Mutating a nanobody against a DUF4258 protein

The target was a DUF4258 domain-containing protein from unclassified Armatimonadota, possibly just one domain of it.

Target sequence: MAQAPGGFPLIQELVRQRKYYWSNHVGQQVDAGEFDETDLEACIRSGSVKKTERDRLGNSVGNKVYVIVGRDAKGRRFYTAGKILRSNGHQYFFITAHQAR

Starting nanobody, numbered sequentially rather than by an antibody scheme: QVQLVETGGGLVQAGGSLRLSCAASGNISLILSMGWYRQAPGKQRELVAAIYIGGYTYYADSVQGRFTISRDNAKNAVYLQMNSLTPEDTAVYFCNAQLPRGSSGGRGYNYWGQGTQVTVSS

Predicted complex (target, then binder):
Amino acid sequence: MAQAPGGFPLIQELVRQRKYYWSNHVGQQVDAGEFDETDLEACIRSGSVKKTERDRLGNSVGNKVYVIVGRDAKGRRFYTAGKILRSNGHQYFFITAHQAR
Amino acid sequence: QVQLVETGGGLVQAGGSLRLSCAASGNISLILSMGWYRQAPGKQRELVAAIYIGGYTYYADSVQGRFTISRDNAKNAVYLQMNSLTPEDTAVYFCNAQLPRGSSGGRGYNYWGQGTQVTVSS
Repeated sequence: MAQAPGGFPLIQELVRQRKYYWSNHVGQQVDAGEFDETDLEACIRSGSVKKTERDRLGNSVGNKVYVIVGRDAKGRRFYTAGKILRSNGHQYFFITAHQAR
Repeated sequence: QVQLVETGGGLVQAGGSLRLSCAASGNISLILSMGWYRQAPGKQRELVAAIYIGGYTYYADSVQGRFTISRDNAKNAVYLQMNSLTPEDTAVYFCNAQLPRGSSGGRGYNYWGQGTQVTVSS
């Protein structure tokens, strides 16, 4: 590749490639059926960056937490916060997620 | 290859406080989260509090406002300050750390401490 995407385009590519993890709390929500990975993927595919925040505790390559708002697989508003991890390649980490009213 | 050591459990009167500590050691490349689960006899292990990469925190509804989680990045340690304890907080408390693994959806690798008993007498 002549250049790699950064920021939101990189997040969308990572999520399309299924190169992501989620926090234990997001996992608990998935186990309980509040939403699933299809909803997370739909949010990233069709959403937009609402804001970025500085990483207060991180030691990953990137310094930003991305708040991405989009729609889940059923078209309902959906909120995510996540961080790009660059150690051992590029991966995305979903920190929080929930359906918004 | 990650070991977690909890300290700070014990017996306390209702209304009292305890501070749990947990330190991670071993081959640690990146910690995505650290936190505390608890398990009372006959109940499922439940997530009590966690602190994530990025500074985000989670608290179970039953402990919100009474418990505070904090992290020392230099020591790979996490602390749980537990205030206004009630007998319903009695459980074994387990430290947990979440680390990345290869490409796949899910929670990555989870590591657990041996647990520390917290007993709140009425």

Every structure and every effect on binding described here was computed, not measured.

The first candidate carried G54L in the binder's CDR2, where the glycine backbone hydrogen-bonded to target D55. Applied to the starting design, the mutation was predicted to disfavor binding strongly, and no reliable complex emerged. Glycine fits tight spaces and unusual backbone angles, and leucine may have failed on either count.

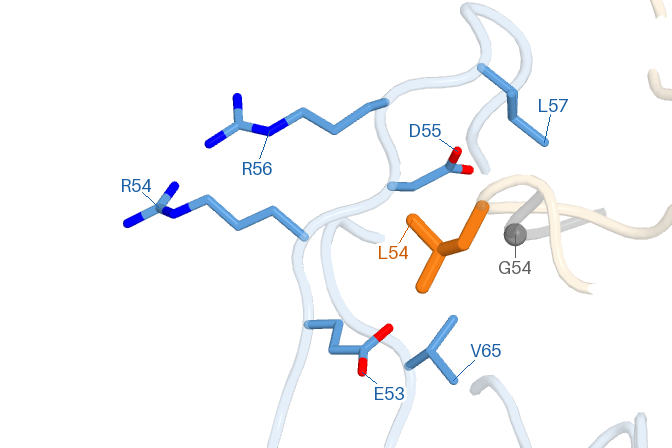
G54L near target D55 and V65, with the old side chain gray, the new one orange and target residues blue. Each close-up shows one of several predicted models, with close polar atoms joined by dashes; the text counts only contacts that most of the models share.

Q98E changed a CDR3 glutamine that hydrogen-bonded to the backbone of target W22 and N24 and lay against S23 and F93. It produced a predicted gain in binding and became the parent, the design on which further mutations were made. The glutamate kept the N24 backbone bond and packed against S23 and N24, giving up W22 and F93. Binder Y37, Y52 and S104 gained hydrogen bonds to target N24, H25 and R18, respectively, while N73 lost its bond to target L57 and P100 left target Y21. A carboxylate is a strong hydrogen-bond acceptor, and it may have seated the binder better around the target's N24.

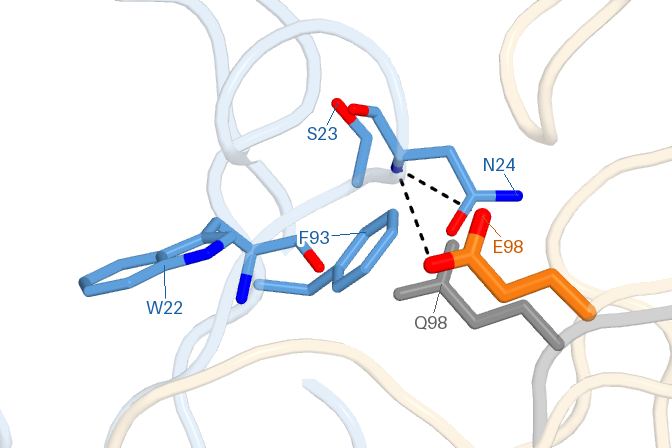
Q98E beside target W22, S23, N24 and F93.

Y52H+G106I altered two loops. In CDR2, Y52 rested on target S23 and I95 and bonded to the H25 backbone; in CDR3, G106 paired backbone to backbone with target W22. With both introduced, modelled binding weakened sharply and the pose became uncertain. A smaller ring could have covered less surface, or a branched side chain could have disturbed the pairing, but the two effects were not separable.

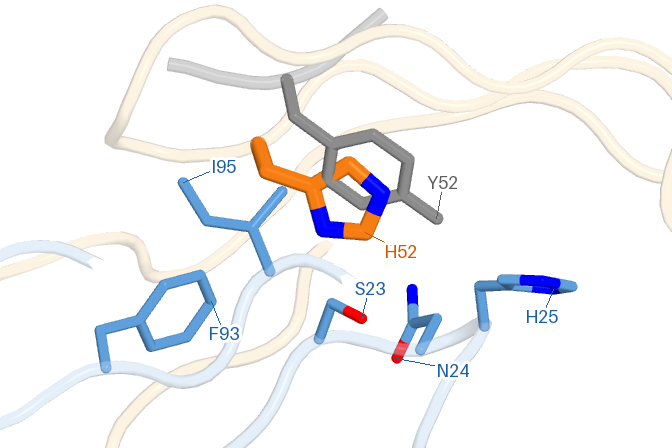
Y52H near target S23, H25 and I95.

G105A added a methyl group to a CDR3 glycine whose backbone bonded to that of target Y20. This variant was expected to bind less tightly than the parent. Alanine packed against Y20, but the backbone bond disappeared, as did one bond from binder G106 to target W22 and another from S104 to target R18. The small new contact apparently did not repay those losses.

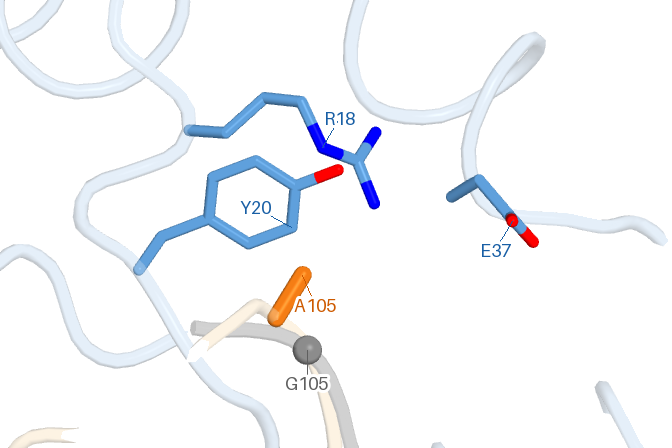
G105A near target R18, Y20 and E37.

G54E put an acidic side chain on the CDR2 glycine that bonded to target D55. The binder ended up with far worse predicted binding and no dependable placement. Repulsion from D55 was possible, but uncharged leucine had also failed, so a need for glycine's size or flexibility was the simpler inference.

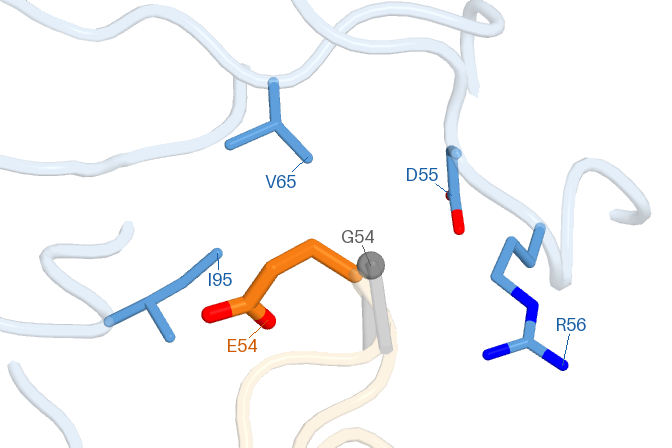
G54E laid onto the parent's pose, near target D55 and V65.

S33Y enlarged a CDR1 serine that had no lasting contact with the target. Applied to the parent, it heavily disfavored binding in the prediction, leaving no trustworthy complex. The ring may have crowded neighboring binder residues that did reach the target.

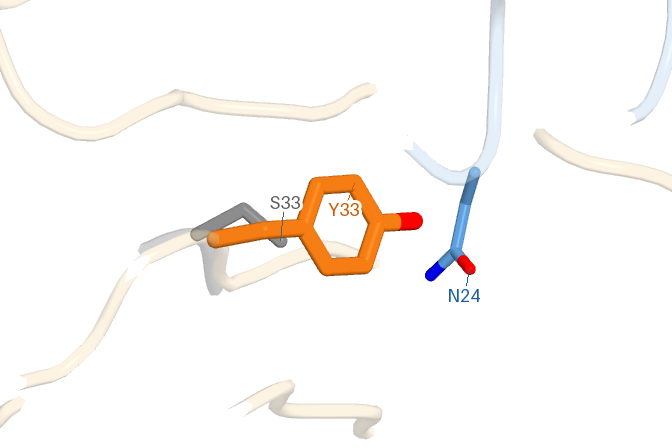
S33Y laid onto the parent's pose, near target N24.

I53W+G105Y+G106Y introduced three aromatic residues. I53 in CDR2 touched target D55, L57, K83, F93 and I95, while the two CDR3 glycines bonded to the backbone of target Y20 and W22. The set produced a large computed loss in binding, with no settled pose. Added bulk at closely fitted sites was a plausible cause, though no single ring could be blamed.

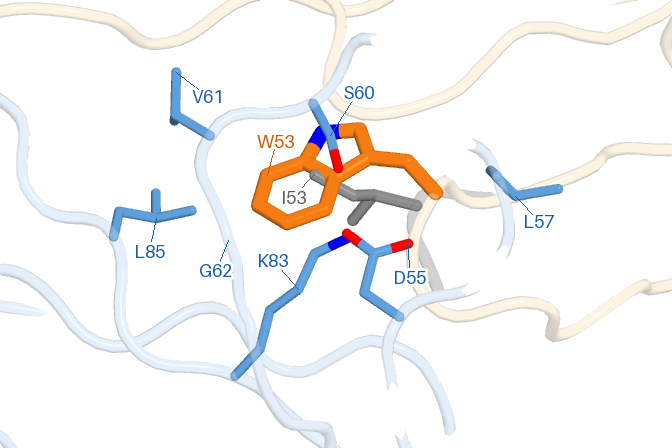
I53W near target D55, L57, K83 and L85.

The next candidate was T57I+G105P+R107Y. T57 in CDR2 made no consistent target contact, G105 bonded to target Y20, and R107 in CDR3 formed a salt bridge with target D31 and a bond to the G27 backbone. When all three were introduced, predicted binding improved, and this candidate became the parent. I57 remained out of contact. Proline gave up the Y20 bond, as alanine had, but packed more widely, against target R18, Y20 and W22. Y107 lay across target W22, N24, G27 and D31 and hydrogen-bonded to D31 and the backbone of G27 and Q28. Broader packing and a stiffer loop may have outweighed the lost salt bridge and a few lost contacts elsewhere, although the credit belonged to the set.

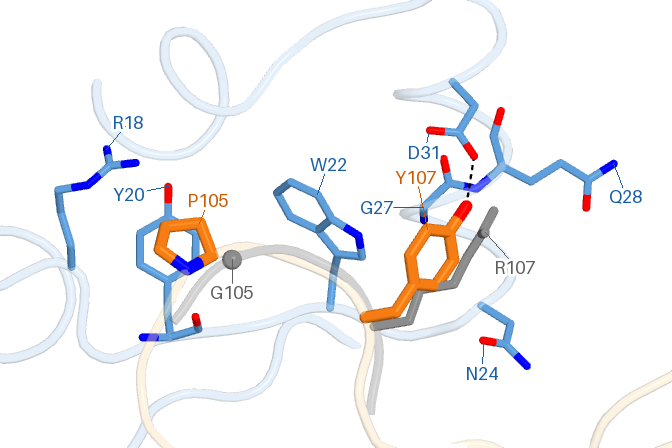
R107Y and G105P near target R18, Y20, W22, G27 and D31.

G106V changed only the glycine paired with the backbone of target W22. The variant was expected to bind far less tightly than the parent and could not be placed with confidence. Together with the combinations containing isoleucine or tyrosine here, this suggested that the close backbone approach left little room for a side chain.

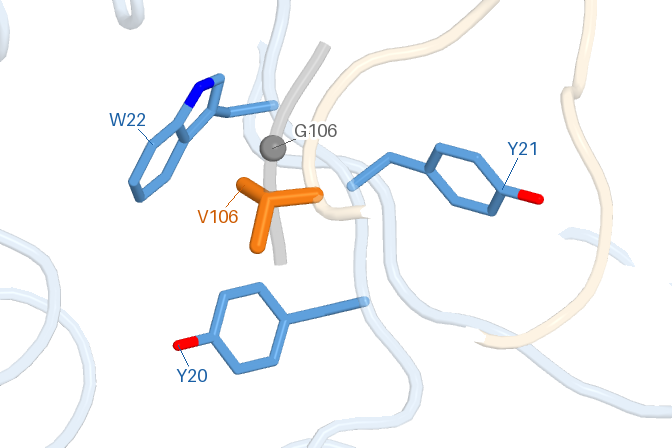
G106V beside target Y20, Y21 and W22.

G108Y replaced a CDR3 glycine that only grazed target Y21 and W22. Here the binder ended up with much poorer modelled binding and no convincing pose. So slight a contact did not explain the loss; the glycine may have been needed to shape the loop.

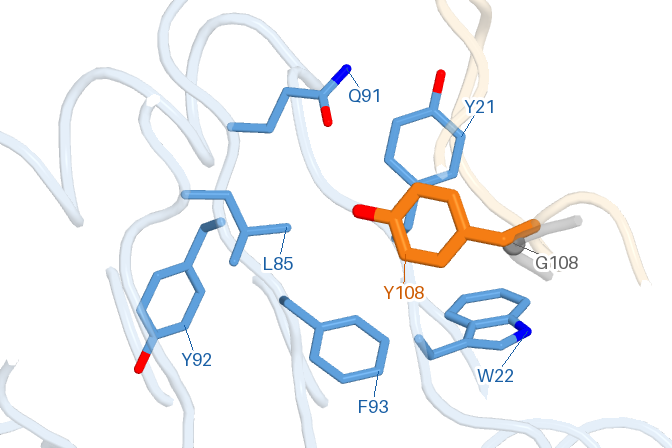
G108Y near target Y21, W22, L85 and F93.

S33G removed the side chain of the CDR1 serine, which still made no steady target contact. The mutation was predicted to favor binding and was carried into the parent. Glycine did not engage the target either, but binder E98 gained a hydrogen bond to target N24, and P100 packed against target L85. Since tyrosine here had been so costly, a smaller residue probably let its neighbors settle more closely.

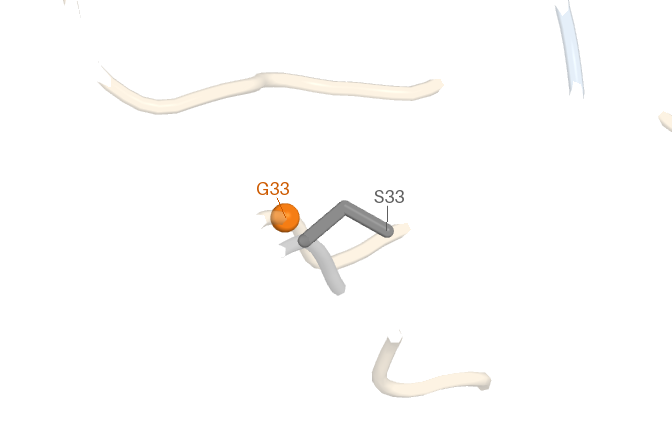
S33G, with no target residue close enough to be drawn.

I53L+P100S changed the CDR2 isoleucine, then packed against target K83, F93 and I95, and the CDR3 proline on target L85. The pair produced a predicted loss in binding. Leucine retained only K83, and serine merely brushed target Y21 and L85, although binder R101 regained a backbone bond to Y21. Both mutations thinned the nonpolar packing, so either could have been responsible.

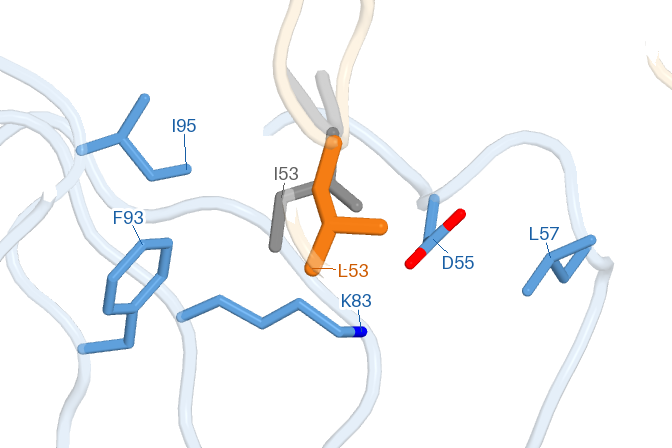
I53L near target K83, F93 and I95.

S104G trimmed a CDR3 serine in faint contact with target R18, Y20 and Y21. With it, computed binding stayed about the same, and the parent was retained. The glycine skimmed R18 and Y20, and binder R101 picked up its backbone bond to target Y21. The serine side chain seemed to contribute little.

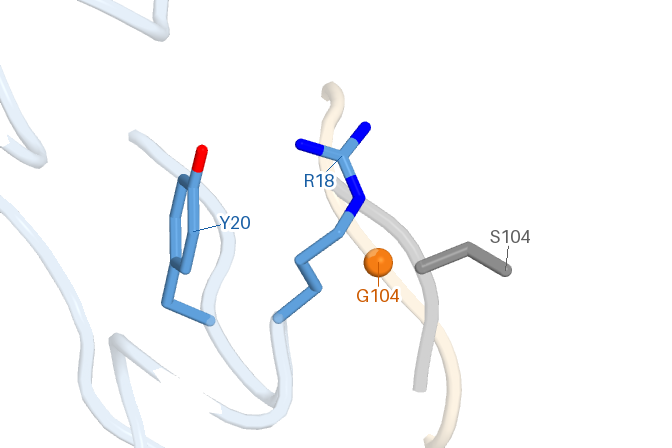
S104G near target R18 and Y20.

Y52R+G54L made two changes in CDR2. Y52 packed against target S23, H25 and I95 and bonded to the backbone of N24 and H25, while G54 now lay only lightly against target D55 and V65. The variant was expected to bind much less tightly than the parent, and its pose was unresolved. G54L alone had been severely damaging in the starting design, so little could be concluded about the arginine.

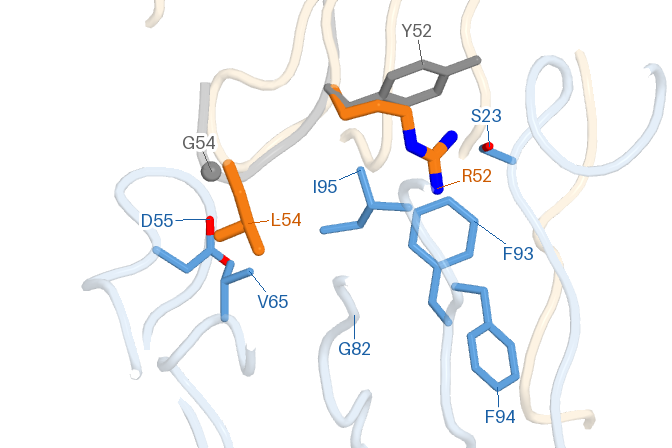
G54L and Y52R laid onto the parent's pose, near target S23, D55, V65 and I95.

L32K+N110K replaced a CDR1 leucine nestled against target Y21, L85 and F93 and a CDR3 asparagine hydrogen-bonded to target N24. The binder ended up far worse in predicted binding, without a credible complex. Burying a charge in a hydrophobic patch is costly, and lysine is a poor stand-in for a short amide, so either change might have sufficed.

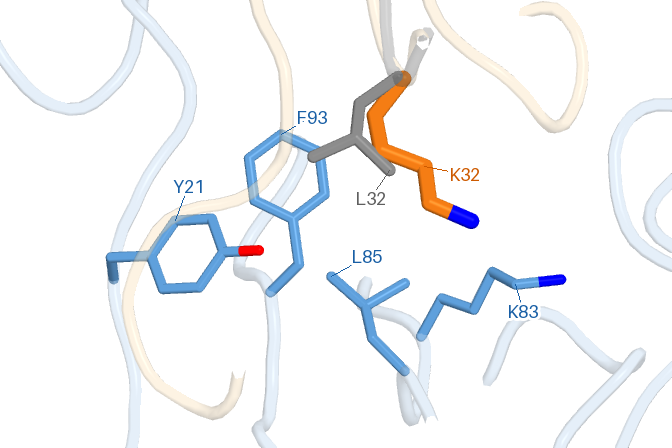
L32K laid onto the parent's pose, near target Y21, L85 and F93.

S103G+S104G removed two adjacent CDR3 side chains, the first lightly touching target K19 and Q91, the second R18, Y20 and Y21. Applied together, they favored binding in the prediction, giving a new parent. Both glycines stayed in marginal contact. Binder G106 gained a further bond to target W22 and R101 bonded to target Y21, while P100 left target L85. Because S104G alone had been neutral, the gain seemed to need S103G, alone or in partnership. Added flexibility may have eased the loop against the target's strand.

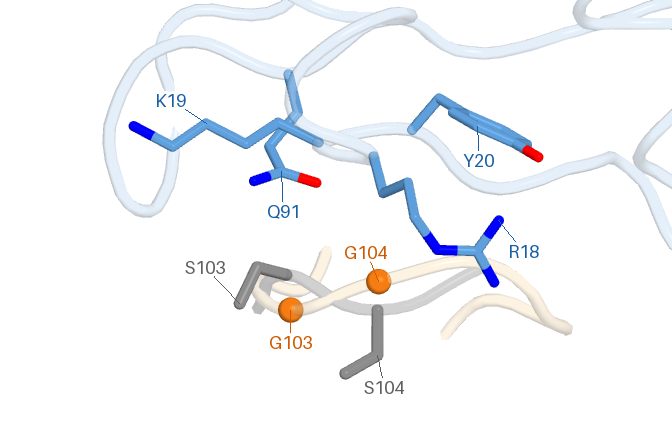
S103G and S104G near target R18, K19, Y20 and Q91.

Y52W enlarged the CDR2 ring that covered target S23, H25 and I95 and bonded to the H25 backbone. It produced no net change in modelled binding and was not adopted. Tryptophan covered the same three residues without the hydrogen bond, and binder L47 lost contact with target Q28. Aromatic packing probably mattered more here than the hydroxyl.

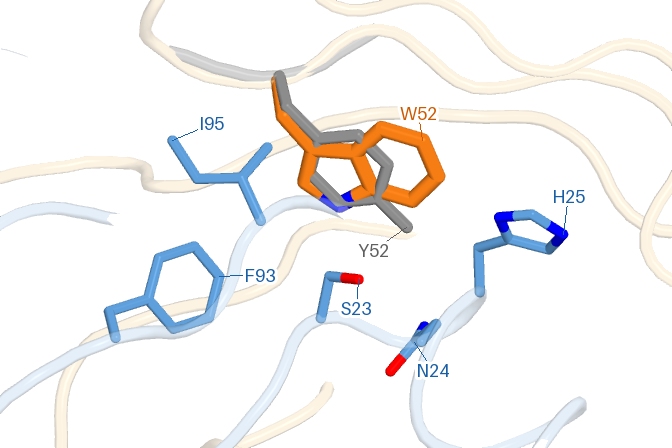
Y52W against target S23, H25 and I95.

G106K+Y107R+G108R placed three positive charges in CDR3. G106 paired with target W22, Y107 spanned target W22, N24, G27, Q28 and D31, and G108 brushed target Y21 and W22. With these mutations, predicted binding weakened, and the parent stood. None of the new residues held a steady contact, binder P105 lost target R18 and Y20, and I53 lost target F93. Arginine at 107 had once reached the target's D31, so its failure to do so here suggested that replacing the flanking glycines had displaced the loop.

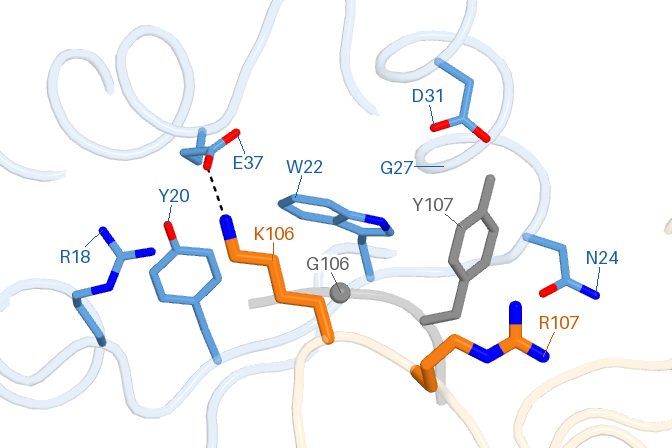
Y107R and G106K near target W22, G27, D31 and E37.

The best design overall carried S33G+T57I+Q98E+S103G+S104G+G105P+R107Y. It was predicted to bind far better than the starting nanobody, with a confidently modelled interface.

Final sequence: QVQLVETGGGLVQAGGSLRLSCAASGNISLILGMGWYRQAPGKQRELVAAIYIGGYIYYADSVQGRFTISRDNAKNAVYLQMNSLTPEDTAVYFCNAELPRGGGPGYGYNYWGQGTQVTVSS

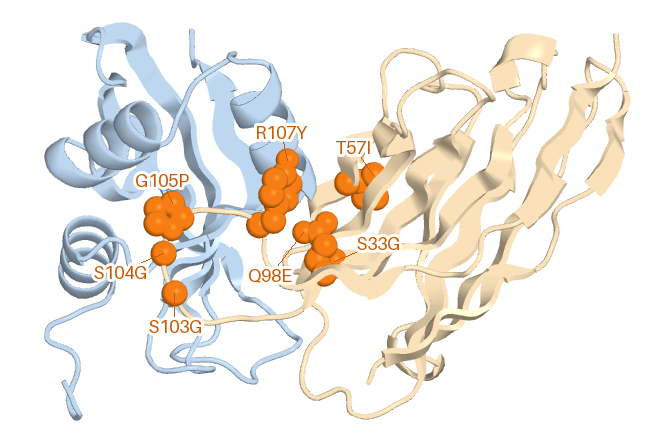
The final complex, with the target pale blue, the binder pale orange and side chains that differ from the start as orange spheres.

The predictions favored a binder whose CDR3 ran closely along the target's R18 to W22, with glycine at 106 for backbone pairing and glycines at 103 and 104 for apparent freedom to fit. Proline at 105 and tyrosine at 107, favored as part of one set, supplied packing, and the tyrosine also bonded to the helix bearing target G27, Q28 and D31. Target N24 was best met by polar partners: binder E98, together with Y37, N96 and N110. The target's nonpolar surface around L85, F93 and I95 was covered by hydrophobic binder L32 and I53 and a large aromatic at 52, either tyrosine or tryptophan. Binder Y56, never mutated, added packing and a bond to target E53.

The predictions argued most clearly against replacing the binder's glycines at 54, 106 and 108 with larger residues, and against bulk at 33, where glycine did best. Alanine at 105 was also disfavored, as were, in combinations only, lysines at 32 and 110 and the thinner packing of leucine at 53 with serine at 100.